A site built largely from β-strands poses an awkward chemical problem, because exposed backbone, oily side chains and charges lie close together, and a binder has to accommodate them all. The site here belonged to an L,D-transpeptidase from Gammaproteobacteria, and the binder was a nanobody. All structures and effects on binding were computed, not measured, and may be mistaken.

Target sequence: MKKTLSVLVKMSLFLSASSLAIPLDAAQSKHPKHHKSSVSASIPAEGRKVFIFNPRSLNWSIYGANGKLVRSGKAVGGKGYCPDVKRACRTPVGAYAIYHKEGPHFISSKYPLPRGGASMPWAMFFYKGFAIHGSNEMPGHHASHGCIRVYPNDARWMSGTLPVGTKVVVKSY

Starting nanobody: QVQLQESGGGLVQAGGSLRLSCAVSGIIYGFNLVYWYRQAPGKQRELVAIIIGEDGAGYADSAKGRFTISRDNTKNTVYLQMDNLKPEDTAVYYCNAGDIFSDYWGQGTQVTVSS

The predicted pose of the binder on its target:
């Protein structure tokens, strides 16, 4: 019985035909940017921790000194207008830094008007009387007099993680 | 463009004082926030103090009670008053300012504290 062994050289794959354009052009929604996934995985390294508040997407993000994202979550900032003081009370756009921190039982001496007494657990002051602090009042819209509200567990973690000198960025509305 | 220039460093004996200056040119949102850092040979750069706005001041633990950060807006200058200096304070001192998108460093000024 004779069988010649034929060595089959495998030919490289041929180009597959491209599929035609999808007819799904109708109603192609252009709403990809309205949610929290706007948080970048990295920023240029600054050699210090950076807290970023994005008032358009109602979130915070924290970057390590190396510029890598550490954590993100929900944030609520100052209202466009505050009826009790009859003026704009947006959290001001800019670059700031945590300069002073308070403990879990800190209370505002100013709000609610006129006597204060609002709870501000783990307040991290970054500009004038503005602070990042814990709050259970976290609506889907800006609601403070300018402070950046975060969930209480996030504020506790931030207080243990963000030293004085942490950069605080408030992005454009 | 924002530019920063430190001055006021030098040689001082332990227990002495120095005042560092950071002259800032170019005015943007980032001038509102100025840091002082230092770096000793073979060590990482570390925070010393920050100033934000007119009177928001913060300090590293190593600086509390001995150093005071201040500003003079008529001169666009930030100061670091350093009192009761120790040999451990020997370093190059840098000022830093930035805005949301940019970060600016001075060239540094040497502080040397002899025992």
């Amino acid at each position: 019985m004779k069988k010649t062994l034929s060595v089959l050289v495998k030919m490289s794959l041929f180009l597959s035909a491209s599929s035609l354009a999808i007819p799904l052009d109708a109603a192609q929604s252009k709403h990809p940017k309205h949610h929290k996934s706007s948080v970048s995985a990295s920023i240029p390294a600054e050699g210090r921790k950076v807290f970023i508040f994005n008032p358009r997407s109602l979130n915070w993000s924290i970057y390590g000194a190396n510029g890598k994202l550490v954590r993100s979550g929900k944030a609520v900032g100052g209202k466009g207008y505050c009826p009790d003081v009859k003026r704009a009370c947006r959290t001001p756009v800019g670059a700031y830094a945590i300069y002073h921190k308070e403990g879990p039982h800190f209370i505002s001496s100013k709000y609610p008007l006129p006597r204060g007494g609002a709870s501000m657990p783990w307040a991290m002051f970054f500009y004038k009387g503005f602070a990042i602090h814990g709050s259970n009042e976290m609506p889907g819209h800006h609601a403070s007099h300018g402070c950046i509200r975060v969930y209480p567990n996030d504020a506790r973690w931030m207080s243990g993680t963000l030293p004085v000198g942490t950069k605080v960025v408030v992005k454009s509305y | 463009q924002v530019q920063l220039q430190e001055s006021g460093g030098g040689l001082v004996q332990a227990g002495g004082s120095l005042r560092l200056s950071c002259a800032v040119s170019g005015i943007i949102y980032g001038f509102n926030l100025v840091y002082w850092y230092r770096q000793a040979p073979g060590k990482q750069r570390e925070l010393v103090a920050i100033i934000i706005g007119e009177d928001g001041a913060g300090y590293a633990d190593s600086a509390k009670g001995r150093f005071t950060i201040s500003r003079d807006n008529t001169k666009n200058t930030v100061y670091l008053q350093m009192d009761n200096l120790k040999p451990e304070d020997t370093a190059v001192y840098y000022c830093n300012a930035g805005d949301i998108f940019s970060d600016y460093w001075g060239q540094g000024t040497q502080v040397t504290v002899s025992s």

Residues are numbered sequentially along each chain, without an antibody numbering scheme. In the starting model, the nanobody's CDR1 and CDR2 loops lay over target Y96, A97, Y99 and G165, while CDR3 reached toward the charged target residues E46, R48 and K167. Each step was made on the working design, the best so far, and compared with it.

Step 1 was Y35M + D99Y. Binder Y35, in CDR1, rested against target R48, A97 and G165 and hydrogen-bonded to the G165 backbone, while the backbone of binder D99, in CDR3, bonded to target K167. The pair was predicted to diminish binding. The variant could not be placed reliably on the target. Methionine lacks tyrosine's ring and hydroxyl, a plausible cost, but the two changes could not be separated.

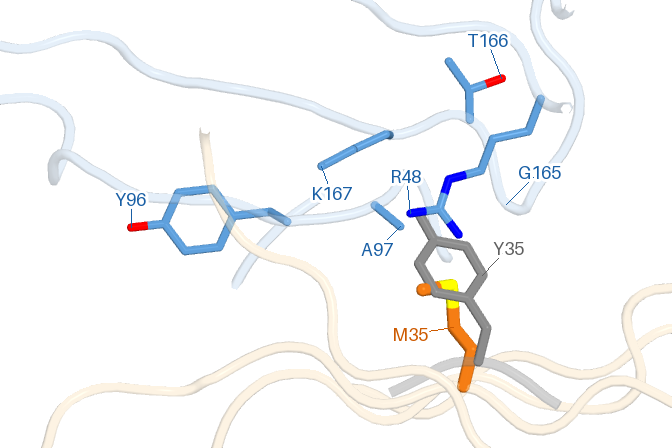
Y35M near target R48, A97 and G165, with the old side chain gray, the new one orange and target residues blue. In every panel, a dashed line is a polar contact in that particular model; some don't hold up in repeat predictions, and the text doesn't count them.

Step 2 combined L33I + I50P + Y59R + D99F. Binder L33, in CDR1, lay against target Y96 and A97. In CDR2, I50 covered target A97, Y99 and G165, and Y59 grazed target V164, while D99 made its backbone bond. Predicted binding was greatly diminished, and no dependable pose emerged. Proline removes a backbone hydrogen-bond donor and often distorts a strand, which made I50P one suspect among several.

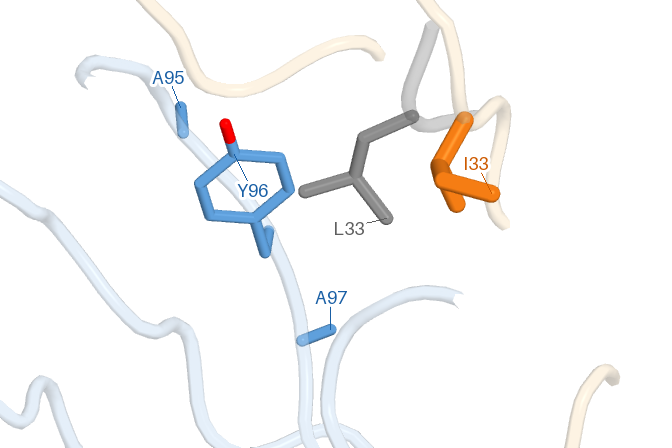
L33I beside target A95, Y96 and A97.

Step 3, I50T + D99S, put small polar side chains in place of the isoleucine over target A97, Y99 and G165 and the aspartate beside target K167. This was predicted to diminish binding sharply. The model again gave no trustworthy pose, and either change could have been responsible.

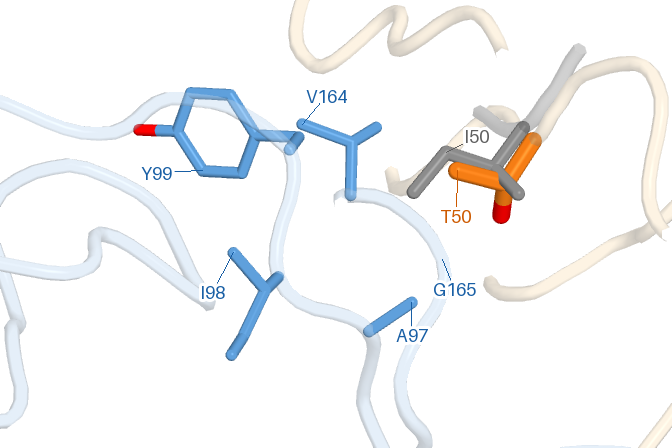
I50T with target A97, Y99 and G165.

Step 4 made I50T alone, at that same patch. It too was predicted to diminish binding greatly and left the pose uncertain, so the serine in step 3 was not needed to explain the loss. Threonine is branched like isoleucine, but it is shorter and carries a hydroxyl. The patch probably required more nonpolar bulk than it could supply.

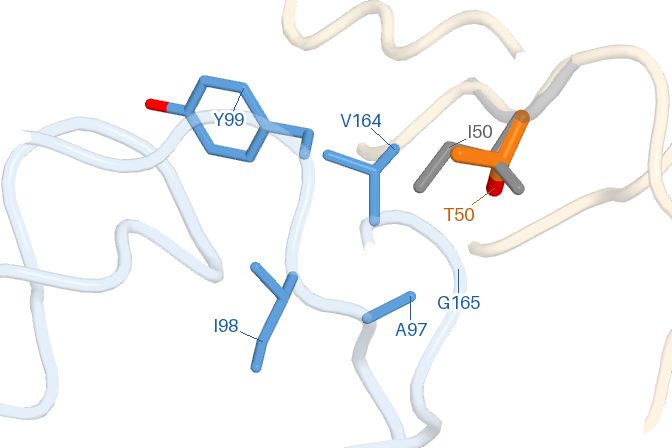
I50T amid target A97, I98, Y99, V164 and G165.

In step 5 the changes were G53F + N96D. Binder G53, in CDR2, only brushed target Y127, and binder N96, in CDR3, hydrogen-bonded to target R48. Together they were predicted to diminish binding heavily, with no reliable placement. An aspartate facing an arginine looks attractive, but any benefit was hidden here. Replacing glycine with a large ring may have crowded or reshaped the loop.

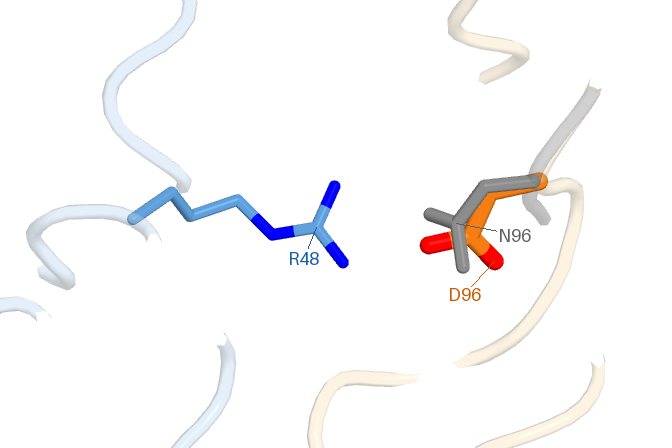
N96D facing target R48.

Step 6, I100V, shortened a CDR3 side chain that sat against target G94 and V169. Predicted binding was essentially unchanged. Valine kept both contacts and also reached target A95, suggesting that either branched hydrophobic residue could serve. The working design retained isoleucine.

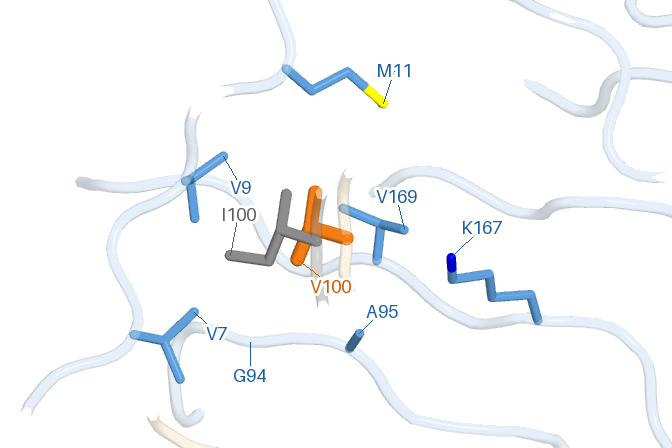
I100V near target G94, A95 and V169.

Step 7 tried L33S + G56S + N96Q + D103N. Binder L33 lay on target Y96 and A97, G56 in CDR2 skimmed target Y99, and N96 bonded to target R48. Binder D103, in CDR3, formed a salt bridge with R48 but also sat near the like charge of target E46. The set was predicted to diminish binding.

The pose shifted. Binder S56 met target Y99 and bonded to the target K128 backbone, and N103 bonded to both E46 and R48. However, binder S33 and Q96 made only faint contact, and I50 left target Y99. The new hydrogen bonds apparently did not repay the lost packing and the lost bond from position 96.

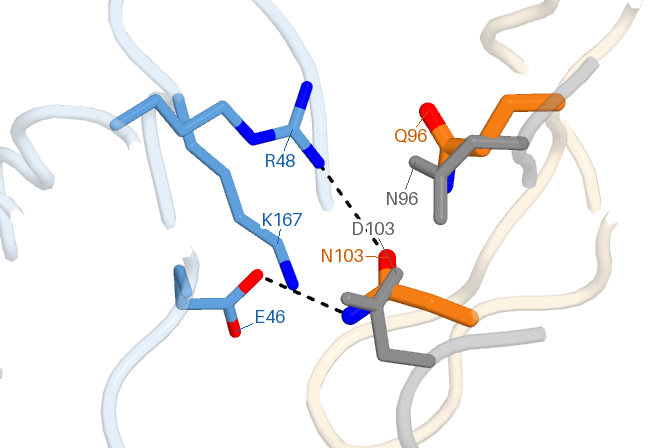
D103N and N96Q beside target E46, R48 and K167.

Step 8, G98N, added a side chain at a CDR3 position that had only grazed target A95. It was predicted to boost binding and entered the working design. The asparagine hydrogen-bonded to target R48 and K167 and lay along K167, although binder Y35 lost touch with target A97. An amide can accept hydrogen bonds from basic side chains without adding a charge, which probably explained the gain.

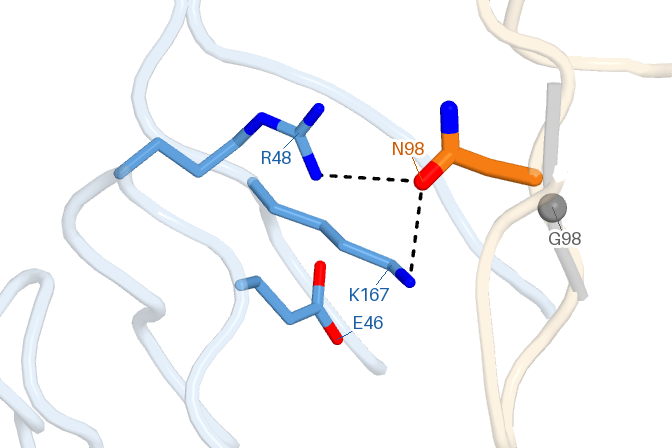
G98N among target E46, R48 and K167.

Step 9 paired A57T + D103S. Binder A57, in CDR2, lightly touched target Y99, and D103 still lay between the attraction of target R48 and the repulsion of target E46. A large boost in binding was predicted, and both changes were carried forward.

Binder T57 remained marginal, and S103 only brushed target E46, R48 and K167. Binder Y35 regained target A97, while I50 lost target G165. Relief of the repulsion from E46 may have outweighed the lost salt bridge, since a charge also pays to shed its water. Neither change was tested alone, however, and step 7 had removed the same charge in a losing combination.

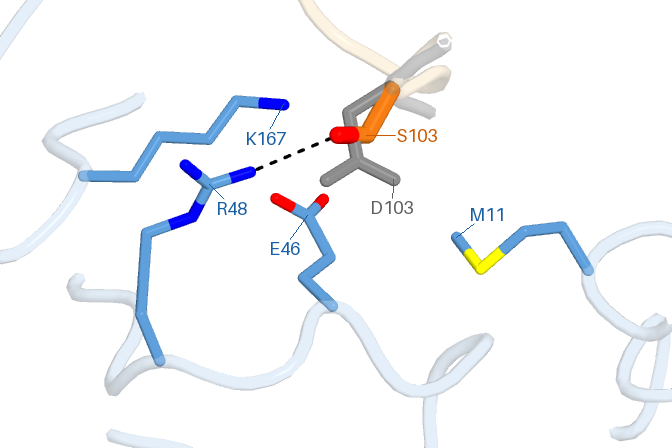
D103S near target E46, R48 and K167.

Step 10 was N32D + L33N + T57N + D99M. In CDR1, binder N32 bonded to the backbone of target A95, and L33 now nestled against target A95, Y96, A97 and K167. Binder T57 skimmed target Y99, and D99 held its backbone bond to K167. Binding was predicted to be much diminished, and the pose became unreliable. Aspartate lacks asparagine's side-chain donor, and asparagine is a poor substitute for leucine's oily surface, so either CDR1 change could have contributed.

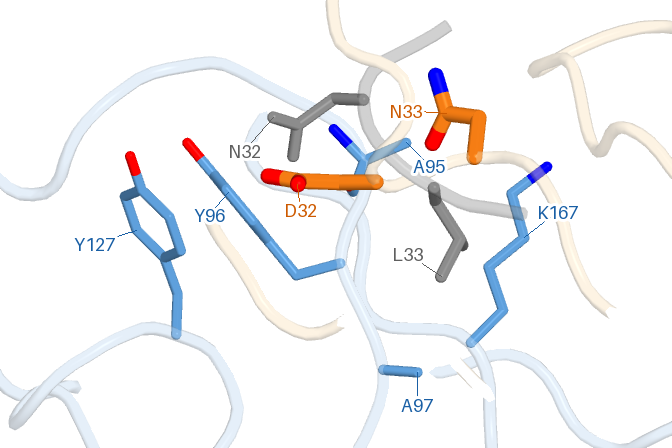
L33N and N32D with target A95, Y96, A97 and K167.

Step 11 brought I28T + G56I + G58S + S102N. Binder I28 in CDR1 and G56 in CDR2 had no steady contact with the target. Binder G58, in CDR2, brushed target Y99, and S102, in CDR3, brushed target K167. The combination was predicted to boost binding, and all four joined the working design.

Binder I56 now lay against target Y99, Y127 and K128, and S58 against Y99, while T28 and N102 stayed peripheral. Covering the tyrosine rings was the likeliest source of the gain, though no change was isolated. It came despite the loss of D99's backbone bond and of the contact between binder L47, in the framework, and target V164.

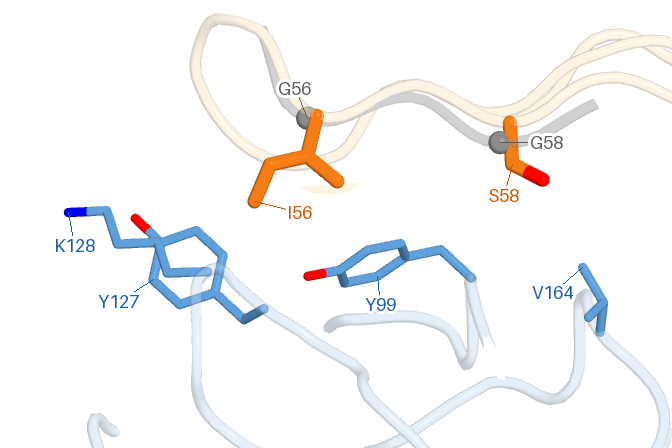
G56I and G58S beside target Y99, Y127 and K128.

Step 12 was G30I + I100V. Binder G30, in CDR1, had no lasting target contact, and I100 touched target V93, G94 and V169. The prediction showed no real change in binding, so neither was kept. Binder I30 found no partner, and V100 held G94 and V169 but lost V93. As in step 6, the smaller side chain seemed sufficient.

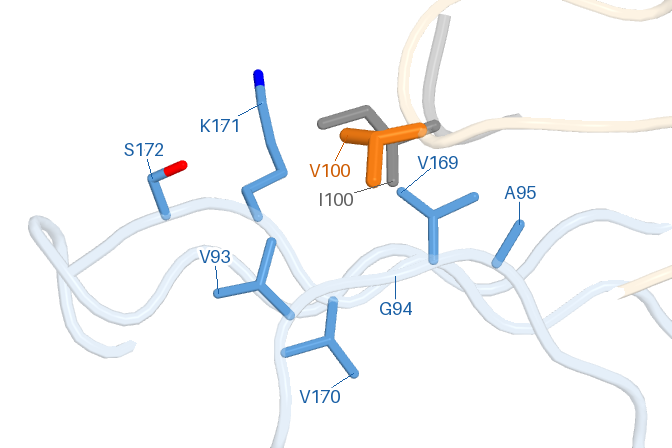
I100V with target V93, G94 and V169.

Step 13, S58I, enlarged the binder residue resting on target Y99. Binding was predicted to stay about level, and serine remained. Isoleucine reached target V164 as well as Y99, but the pose moved: binder I50 regained target G165, Y35 lost its packing there, and I56 lost target K128. The gains and losses seemed to cancel.

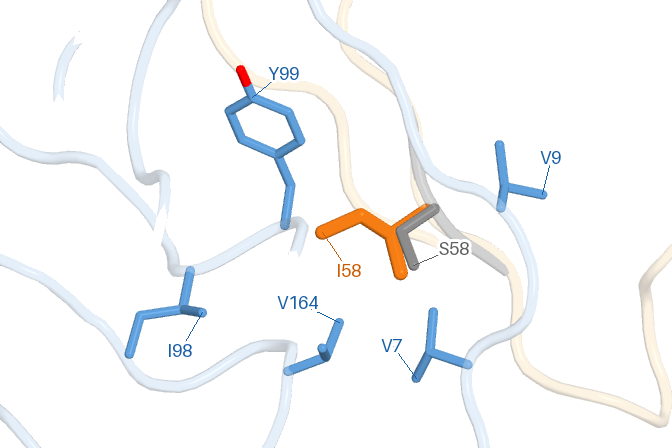
S58I near target Y99 and V164.

Step 14 joined L33I + N96L. Binder L33 lay against target A95, Y96 and K167, and N96 bonded to target R48. These changes were predicted to diminish binding severely, leaving no credible pose. A leucine side chain cannot hydrogen-bond to arginine, and isoleucine branches closer to the backbone than leucine does, so both the polarity at 96 and the shape at 33 may have mattered.

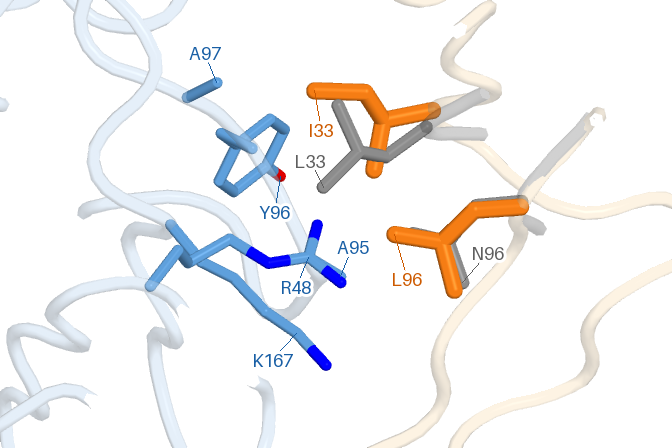
L33I and N96L with target R48, A95, Y96 and K167.

Step 15, N32I, replaced the binder asparagine bonded to the target A95 backbone. On its own, it was predicted to diminish binding greatly. The isoleucine lay against target Y99 instead, and binder S58 lost its contact with that ring. The bond to A95 probably helped hold CDR1 in position, a job that a new hydrophobic contact could not do.

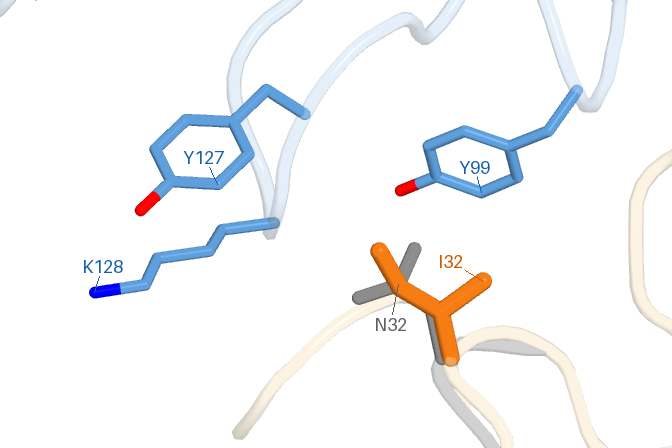
N32I near target Y99, Y127 and K128.

In step 16, I56L altered the branching of the binder side chain on target Y99, Y127 and K128. Predicted binding hardly moved, and isoleucine stayed. Leucine kept both tyrosines but lost K128, and binder D99 recovered its backbone bond to target K167. Nonpolar cover for the rings seemed to matter more than its exact shape.

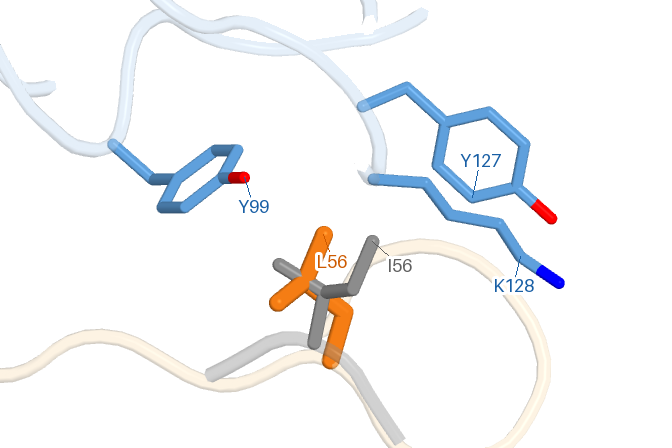
I56L against target Y99, Y127 and K128.

Step 17, N32E + N96D, put acids in place of the binder amides bonded to the target A95 backbone and to target R48. It was predicted to diminish binding by a wide margin. Binder D96 formed a salt bridge with R48 and D99 regained its backbone bond, but E32 scarcely reached A95, and binder framework residue R45 came near the like charge of R48. Losing the bond at 32 would fit steps 10 and 15, although N96D, also present in step 5, could not be cleared.

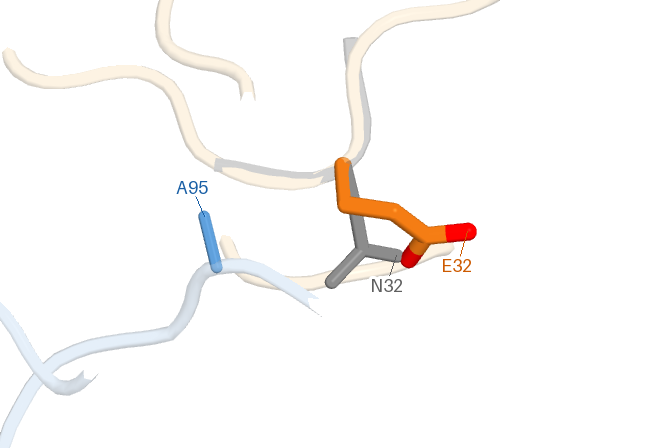
N32E beside target A95.

The best design overall was the one reached in step 11, carrying I28T + G56I + A57T + G58S + G98N + S102N + D103S. It was predicted to bind far better than the starting nanobody, and its interface was modelled with confidence.

Final nanobody: QVQLQESGGGLVQAGGSLRLSCAVSGITYGFNLVYWYRQAPGKQRELVAIIIGEDITSYADSAKGRFTISRDNTKNTVYLQMDNLKPEDTAVYYCNANDIFNSYWGQGTQVTVSS

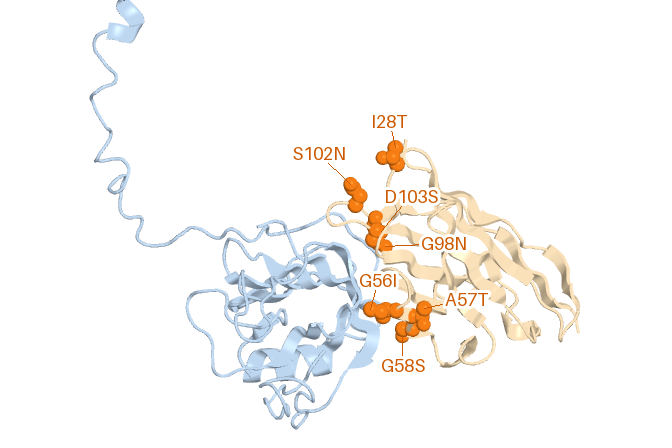
The whole final complex, with the target pale blue, the binder pale orange and side chains that differ from the start as orange spheres.

For this target, the predictions favored nonpolar cover over the strand residues Y96, A97, Y99 and Y127, supplied by binder L33 and I52 and by isoleucine or leucine at 56. Isoleucine at binder 50 was strongly preferred to threonine, even though it was not among the final model's main contacts. Either isoleucine or valine suited binder 100, over target G94 and V169, and either serine or isoleucine suited 58. Exposed target backbone was met by hydrogen bonds, from binder N32 to A95 and from Y35 to G165.

Around target E46, R48 and K167, the predictions favored neutral polar side chains: asparagine at binder 96 and 98 and, less certainly, serine at 103. The changes most clearly to avoid were threonine at 50 and isoleucine at 32, each costly alone. Replacing binder L33, Y35, N96 or D99 also accompanied predicted losses, but only in combinations. A salt bridge to target R48 was no guarantee of better predicted binding.